Student: The target is an antitoxin VbhA domain-containing protein from Candidatus Veblenbacteria, possibly a single domain of it: MSETNELTDPRLQIEEIRGRIYSMGANDSEMSEINNIVHDFETNKISAEEAVKKSNEILERKQDYH

The starting design is an 83-residue minibinder: SPSEKEVERVLKEFVSGSKKELKKRAKKIKRKAEKKGLKKAANFFDFLVEIIEREGKDFAVELLERMMRDPEFRENFVEIAKD

Folding the sequences together gives this model.
Amino acid sequence: MSETNELTDPRLQIEEIRGRIYSMGANDSEMSEINNIVHDFETNKISAEEAVKKSNEILERKQDYH
Amino acid sequence: SPSEKEVERVLKEFVSGSKKELKKRAKKIKRKAEKKGLKKAANFFDFLVEIIEREGKDFAVELLERMMRDPEFRENFVEIAKD
């Protein structure tokens, strides 16, 4: 039925971080940054672990400024 | 701060039913959040509508359940949803 139902699915984890960034009112530059990370992950340029790490760095920067 | 039982009831009602109903409820929650000035919640449910459309109900519900682990989001969601 569904191809990706697991909570440990890297895509689910990355989408959660993207949703958190978006909820905080990300500007175009921030959204481009996270979208590029997702693209790099989907095209195997970076690992899932690195994609999660880089995505969290964006989120932490936004939380620090607020 | 909502009780665990209240959170569970509200979440259960929100996620019940079809993909189409989930999408309608997400749009309604977004609008209510906007009227209440709860910008973070409104933005998240705007995002969630796209996830429902693109990934389907099951993925969107899992994403919402992960977000409910955040106390601030949980409190805002319950406040808006119980209306």
């Amino acid at each position: 039925m569904s191809e990706t139902n697991e909570l440990t699915d890297p895509r689910l984890q990355i989408e959660e971080i993207r949703g958190r960034i978006y909820s905080m009112g990300a500007n175009d530059s921030e959204m481009s940054e996270i979208n590029n990370i997702v693209h790099d992950f989907e095209t195997n340029k970076i690992s899932a672990e690195e994609a999660v790490k880089k995505s969290n760095e964006i989120l932490e920067r936004k939380q620090d400024y607020h | 701060s909502p009780s665990e039982k209240e959170v569970e009831r509200v979440l259960k009602e929100f996620v019940s039913g079809s993909k189409k109903e989930l999408k309608k409820r997400a749009k309604k929650i977004k609008r209510k959040a906007e009227k209440k000035g709860l910008k973070k919640a409104a933005n998240f449910f705007d995002f969630l509508v796209e996830i429902i459309e693109r990934e389907g109900k099951d993925f969107a519900v899992e994403l919402l359940e992960r977000m409910m682990r955040d106390p601030e989001f949980r409190e805002n969601f319950v406040e808006i949803a119980k209306d």

Where do they meet?

Tutor: The binder's third and fourth helices lie against a mostly helical stretch of the target. There the target offers nonpolar surface at Leu12, Gly19 and Tyr22, amid charged Arg11, Glu15, Glu16, Arg18 and Arg20. All structures and outcomes here are computed, so only experiments could confirm them.

Student: The starting binder is our first baseline. What happens with methionine in place of its Phe44 and Leu63, leucine in place of Phe47 and valine in place of Arg69?

Tutor: Predicted affinity decreases sharply. In the baseline, both phenylalanines cover target Gly19, Phe47 also reaches target Arg18 and Tyr22, and Leu63 rests against target Leu12 and Glu16. The variant has no reliable placement. Glycine leaves backbone exposed that a broad ring may cover well, but no single replacement can be blamed.

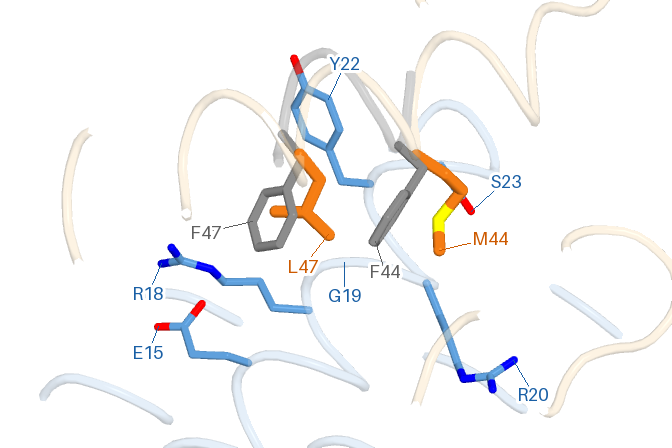
Leucine in place of Phe47 and methionine in place of Phe44, overlaid on the baseline pose near target Gly19 and Tyr22, with old side chains gray, new ones orange and target residues blue. The close-ups each come from a single predicted structure, whose polar contacts are dashed; the discussion ignores those that don't recur across predictions.

Student: What about glycine in place of Phe47, glutamine in place of Glu62, alanine in place of Leu63 and leucine in place of Arg66?

Tutor: This scores far below the baseline, and the model cannot dock it confidently. Glycine and alanine strip away nonpolar bulk, while leucine cannot reproduce Arg66's salt bridge to target Glu16. Any of these might contribute.

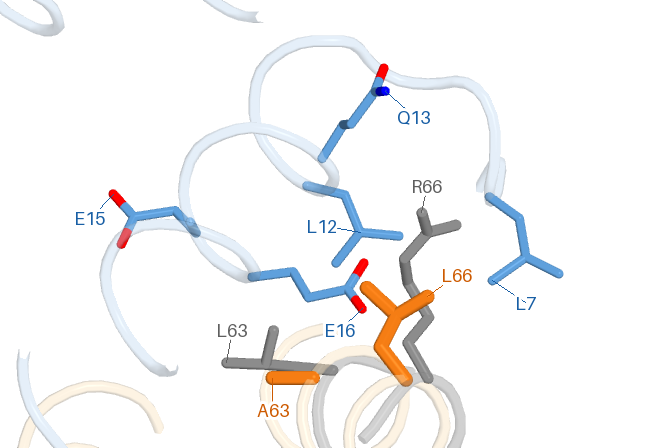
Leucine in place of Arg66 and alanine in place of Leu63, overlaid on the baseline pose near target Leu12 and Glu16.

Student: And isoleucine in place of Val10, methionine in place of Ile51, glutamine in place of Glu65 and lysine in place of Glu75?

Tutor: Predicted affinity is essentially unchanged, so the baseline stays. Ile51 grazes target Glu15, and methionine only brushes target Glu15 and Arg18. The other positions make no lasting contact.

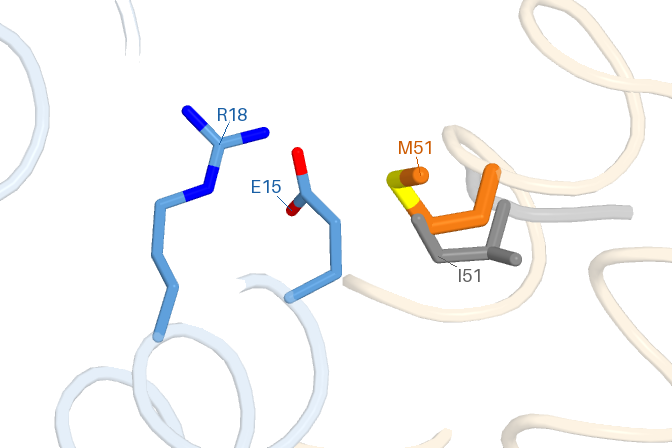
Methionine in place of Ile51, beside target Glu15 and Arg18.

Student: How do glutamine in place of Lys40 and phenylalanine in place of Met67 fare?

Tutor: Predicted affinity increases, and both enter the baseline. Position 40 touches target Ser23 either way. Met67 lies against target Arg20, whereas Phe67 also covers target Glu16 and Gly19. The ring's wider coverage plausibly helps, though this trial doesn't separate the replacements.

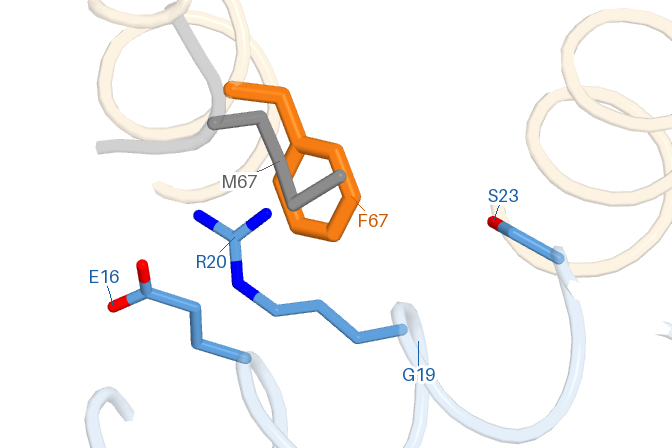
Phenylalanine in place of Met67, with target Glu16, Gly19 and Arg20.

Student: What comes of leucine in place of Lys39, glutamine in place of Ile51, lysine in place of Glu55 and histidine in place of Phe67?

Tutor: The predicted effect is neutral, and none is kept. His67 retains only the contact with target Arg20. However, Gln51 hydrogen-bonds to target Glu15, and position 55 switches its salt bridge from target Arg11 to that same glutamate, so gains may offset losses.

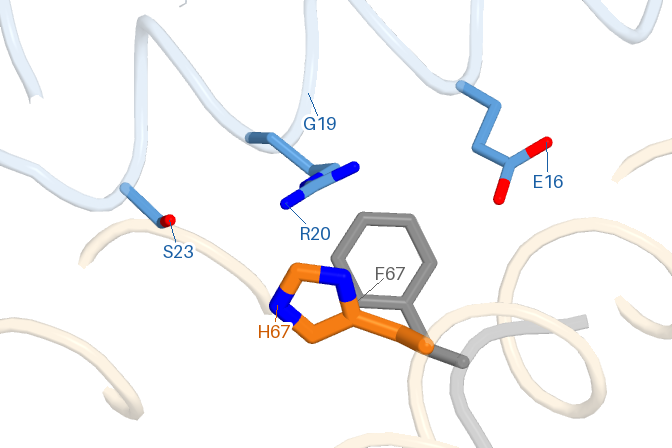
Histidine in place of Phe67, with target Glu16, Gly19 and Arg20.

Student: And valine in place of Ile51, with arginine in place of Glu62?

Tutor: That is a better predicted binder and becomes the baseline. Val51 settles against target Glu15, which isoleucine only skims. Arg62 keeps the contact with target Leu12 and adds a salt bridge to target Asp9. A positive charge probably suits that acidic loop residue, although valine may contribute too.

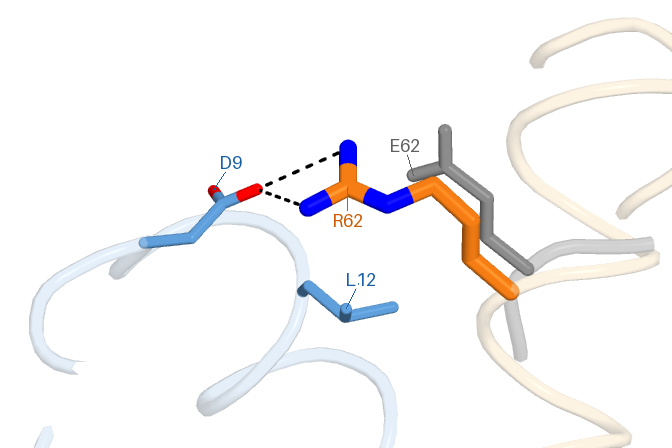
Arginine in place of Glu62, beside target Asp9 and Leu12.

Student: What about glutamine in place of Asn43, valine in place of Glu55, isoleucine in place of Phe59 and asparagine in place of Arg66?

Tutor: The predicted effect is strongly negative. The binder shifts, and position 43's hydrogen bond moves from the backbone of target Ser23 to that of target Ala26. Salt bridges to target Arg11, Glu15 and Glu16 disappear, as do position 59's contact with target Glu15 and Asp46's hydrogen bond to target Tyr22. New bridges elsewhere apparently don't compensate.

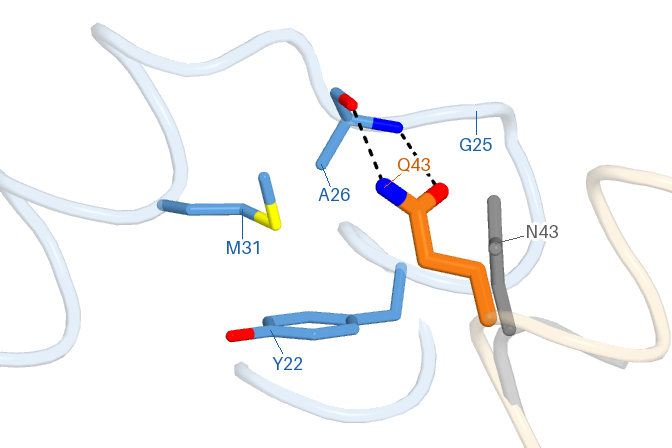
Glutamine in place of Asn43, with the old binder overlaid on the new pose, near target Tyr22 and Ala26.

Student: Suppose it has leucine in place of Gln40, asparagine in place of both Asp46 and Leu63, and methionine in place of Phe67?

Tutor: By the model it is much less likely to bind, with no dependable pose. Methionine already serves at 67 in the starting design, so suspicion falls more on the others, perhaps polar Asn63 where leucine meets target Leu12.

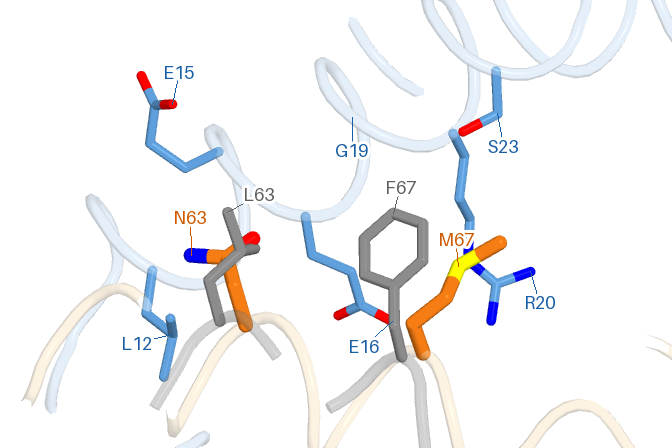
Methionine in place of Phe67 and asparagine in place of Leu63, with target Leu12, Glu16 and Arg20.

Student: How about isoleucine in place of Val51 and aspartate in place of Glu55?

Tutor: It scores about level with the baseline, which stands. Aspartate preserves the salt bridge to target Arg11, while packing around target Glu15 loosens. Since isoleucine returns at no evident cost, Arg62 looks the likelier source of the earlier gain.

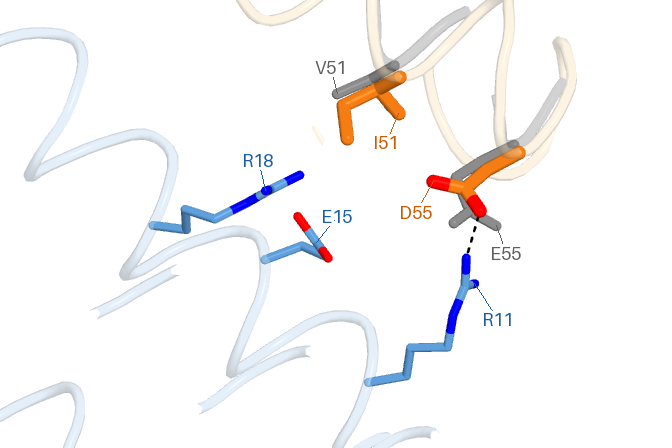
Aspartate in place of Glu55 and isoleucine in place of Val51, with target Arg11, Glu15 and Arg18.

Student: And arginine in place of Phe44, with glutamate in place of Arg62?

Tutor: Predicted affinity decreases greatly. Arg44 touches more of the target than phenylalanine does, but brings positive charge beside target Arg20. Glu62 faces target Asp9 with a like charge instead of a salt bridge. Repulsion at either spot could explain the drop.

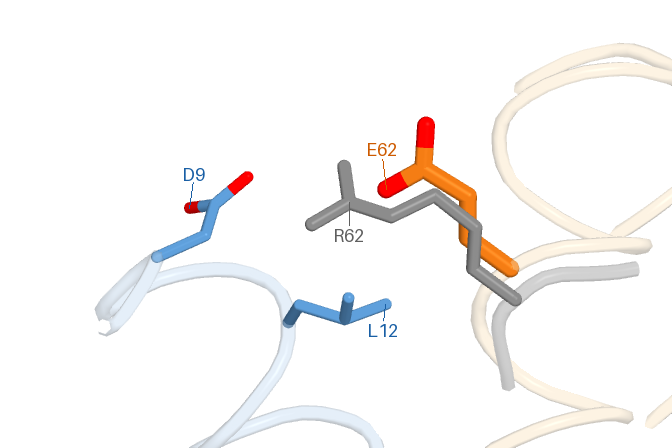
Glutamate in place of Arg62, beside target Asp9 and Leu12.

Student: What do alanine in place of Arg54 and methionine in place of Arg66 do?

Tutor: They make a poorer predicted binder. Ala54 loses the salt bridge to target Glu15. Met66 still leans on target Leu12 and Glu16, and reaches target Glu6, but has no charge to pair. These target glutamates seem to favor positive partners.

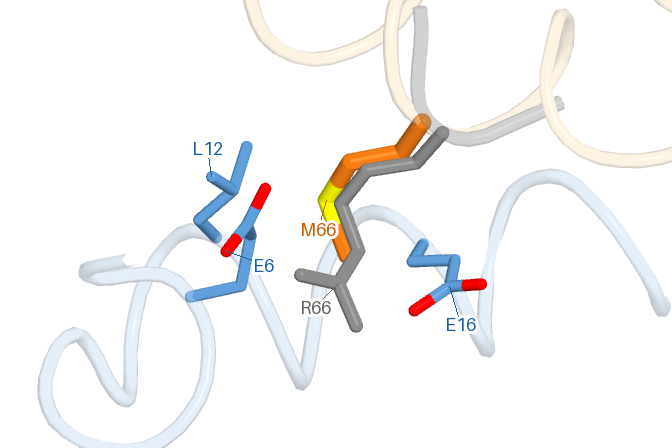
Methionine in place of Arg66, with target Glu6, Leu12 and Glu16.

Student: What of methionine in place of Asn43, valine in place of Phe59, lysine in place of Leu63 and glycine in place of Phe67?

Tutor: That scores far below the baseline, with no convincing bound arrangement. Two interface rings go, as does the amide that bonds to target Ser23, and a charge enters where leucine meets target Leu12. The damage may well be shared.

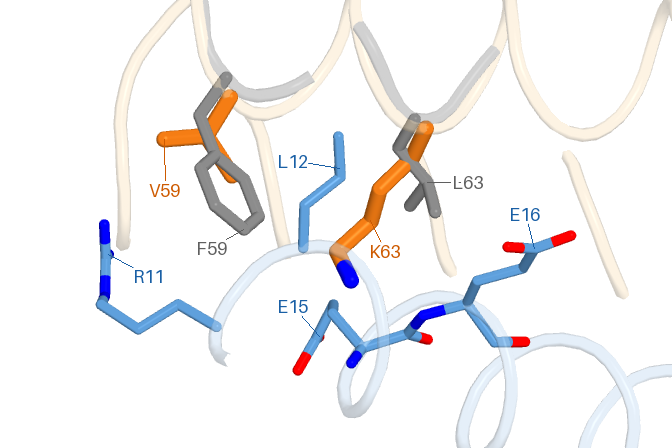
Lysine in place of Leu63 and valine in place of Phe59, overlaid on the baseline pose near target Leu12 and Glu15.

Student: And serine in place of Gln40, with threonine in place of Arg62?

Tutor: The predicted effect is large and negative. Position 40 has only glancing contact before and after. Thr62 still meets target Leu12 but loses the bridge to target Asp9, again suggesting that arginine's charge matters. Phe47 also loses contact with target Glu15.

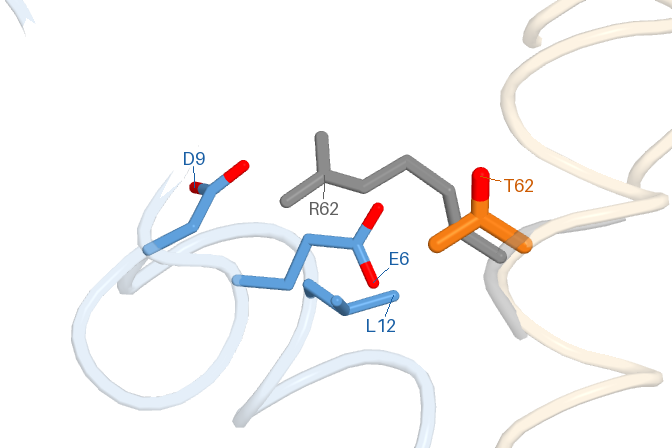
Threonine in place of Arg62, with target Glu6, Asp9 and Leu12.

Student: How about tyrosine in place of Phe47, lysine in place of Arg54, glutamate in place of Phe59 and phenylalanine in place of Leu63?

Tutor: It is a far poorer predicted binder. Its placement is uncertain, so new contacts can't explain why. Glu59 might repel target Glu15, which the original ring touches, and the larger residues at 47 and 63 might crowd the interface.

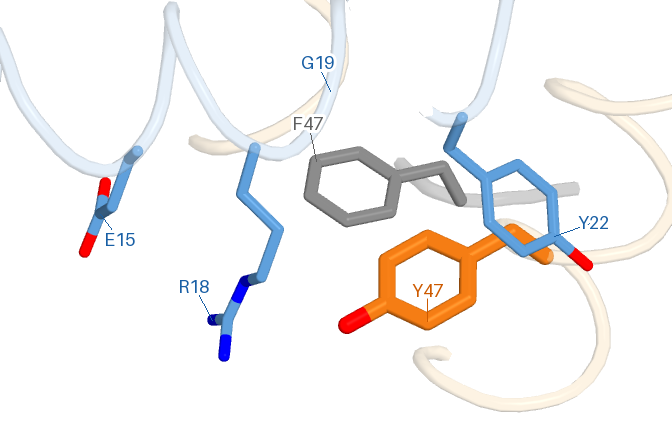
Tyrosine in place of Phe47, with target Glu15, Arg18, Gly19 and Tyr22.

Student: What follows from methionine in place of both Phe44 and Arg66, asparagine in place of Phe47 and proline in place of Leu63?

Tutor: Binding becomes much less likely, by the model, and no trustworthy pose emerges. The ring over target Gly19 and the charge facing target Glu16 are gone, and proline probably disrupts the binder's fourth helix.

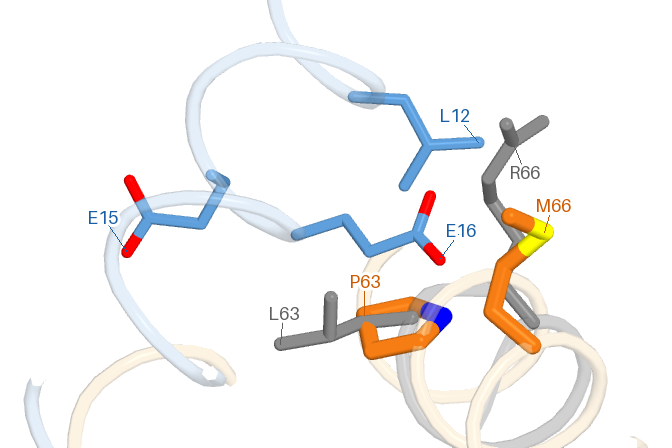
Methionine in place of Arg66 and proline in place of Leu63, overlaid on the baseline pose near target Leu12, Glu15 and Glu16.

Student: And threonine in place of Val7, leucine in place of both Lys23 and Ala41, and lysine in place of Glu65?

Tutor: This scores above the baseline, and all are kept. None of these binder positions steadily touches the target, before or after. Asp46 gains packing against target Tyr22, perhaps through a subtle adjustment of the fold, but the contacts don't establish a cause.

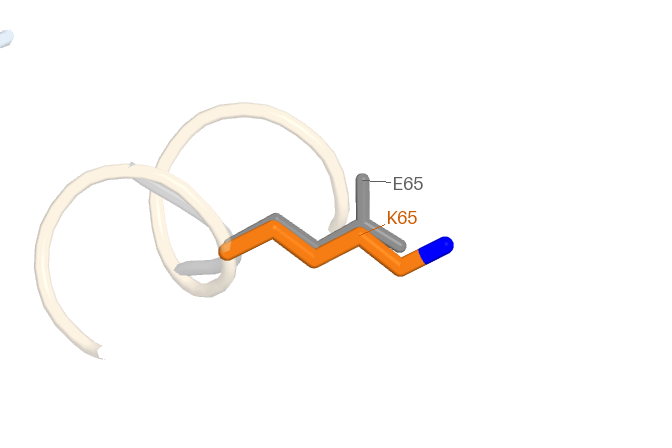
Lysine in place of Glu65, with no target residue near enough to draw.

Student: Which design is best overall?

Tutor: That one, with predicted affinity far above the start. It carries Thr7, Leu23, Gln40, Leu41, Val51, Arg62, Lys65 and Phe67: SPSEKETERVLKEFVSGSKKELLKRAKKIKRKAEKKGLKQLANFFDFLVEVIEREGKDFAVRLLKRFMRDPEFRENFVEIAKD

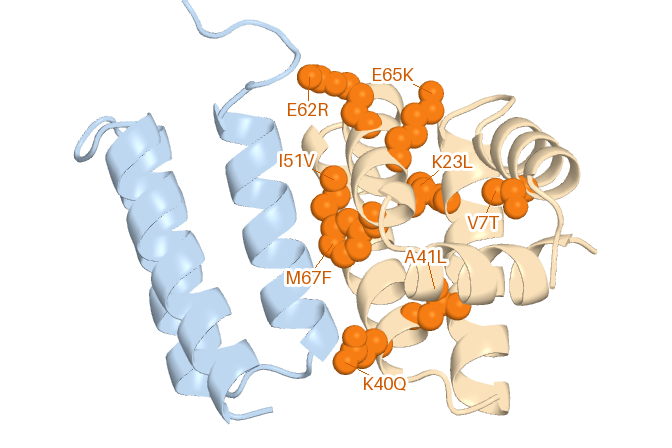
The final complex, with the target pale blue, the binder pale orange and side chains that differ from the start as orange spheres.

Student: So what does this target want from a binder?

Tutor: The predictions favor a nonpolar center: Phe47 over target Gly19 and Tyr22, Phe59 and Leu63 against target Leu12, and probably Phe67 across target Glu16, Gly19 and Arg20. Around it they favor complementary charges, with Arg62, Arg54 and Arg66 facing target Asp9, Glu15 and Glu16 respectively. Short polar Asn43 and Asp46 supply hydrogen bonds to the target's Ser23 backbone and Tyr22, while binder positions 51 and 55 tolerate some variety.

They disfavor shrinking the central side chains or making them polar, removing those arginines, and putting like charges beside target Asp9 or Arg20. Every variant without a reliable pose replaces Leu63, but replacements always come in groups, so each position's preference remains an inference.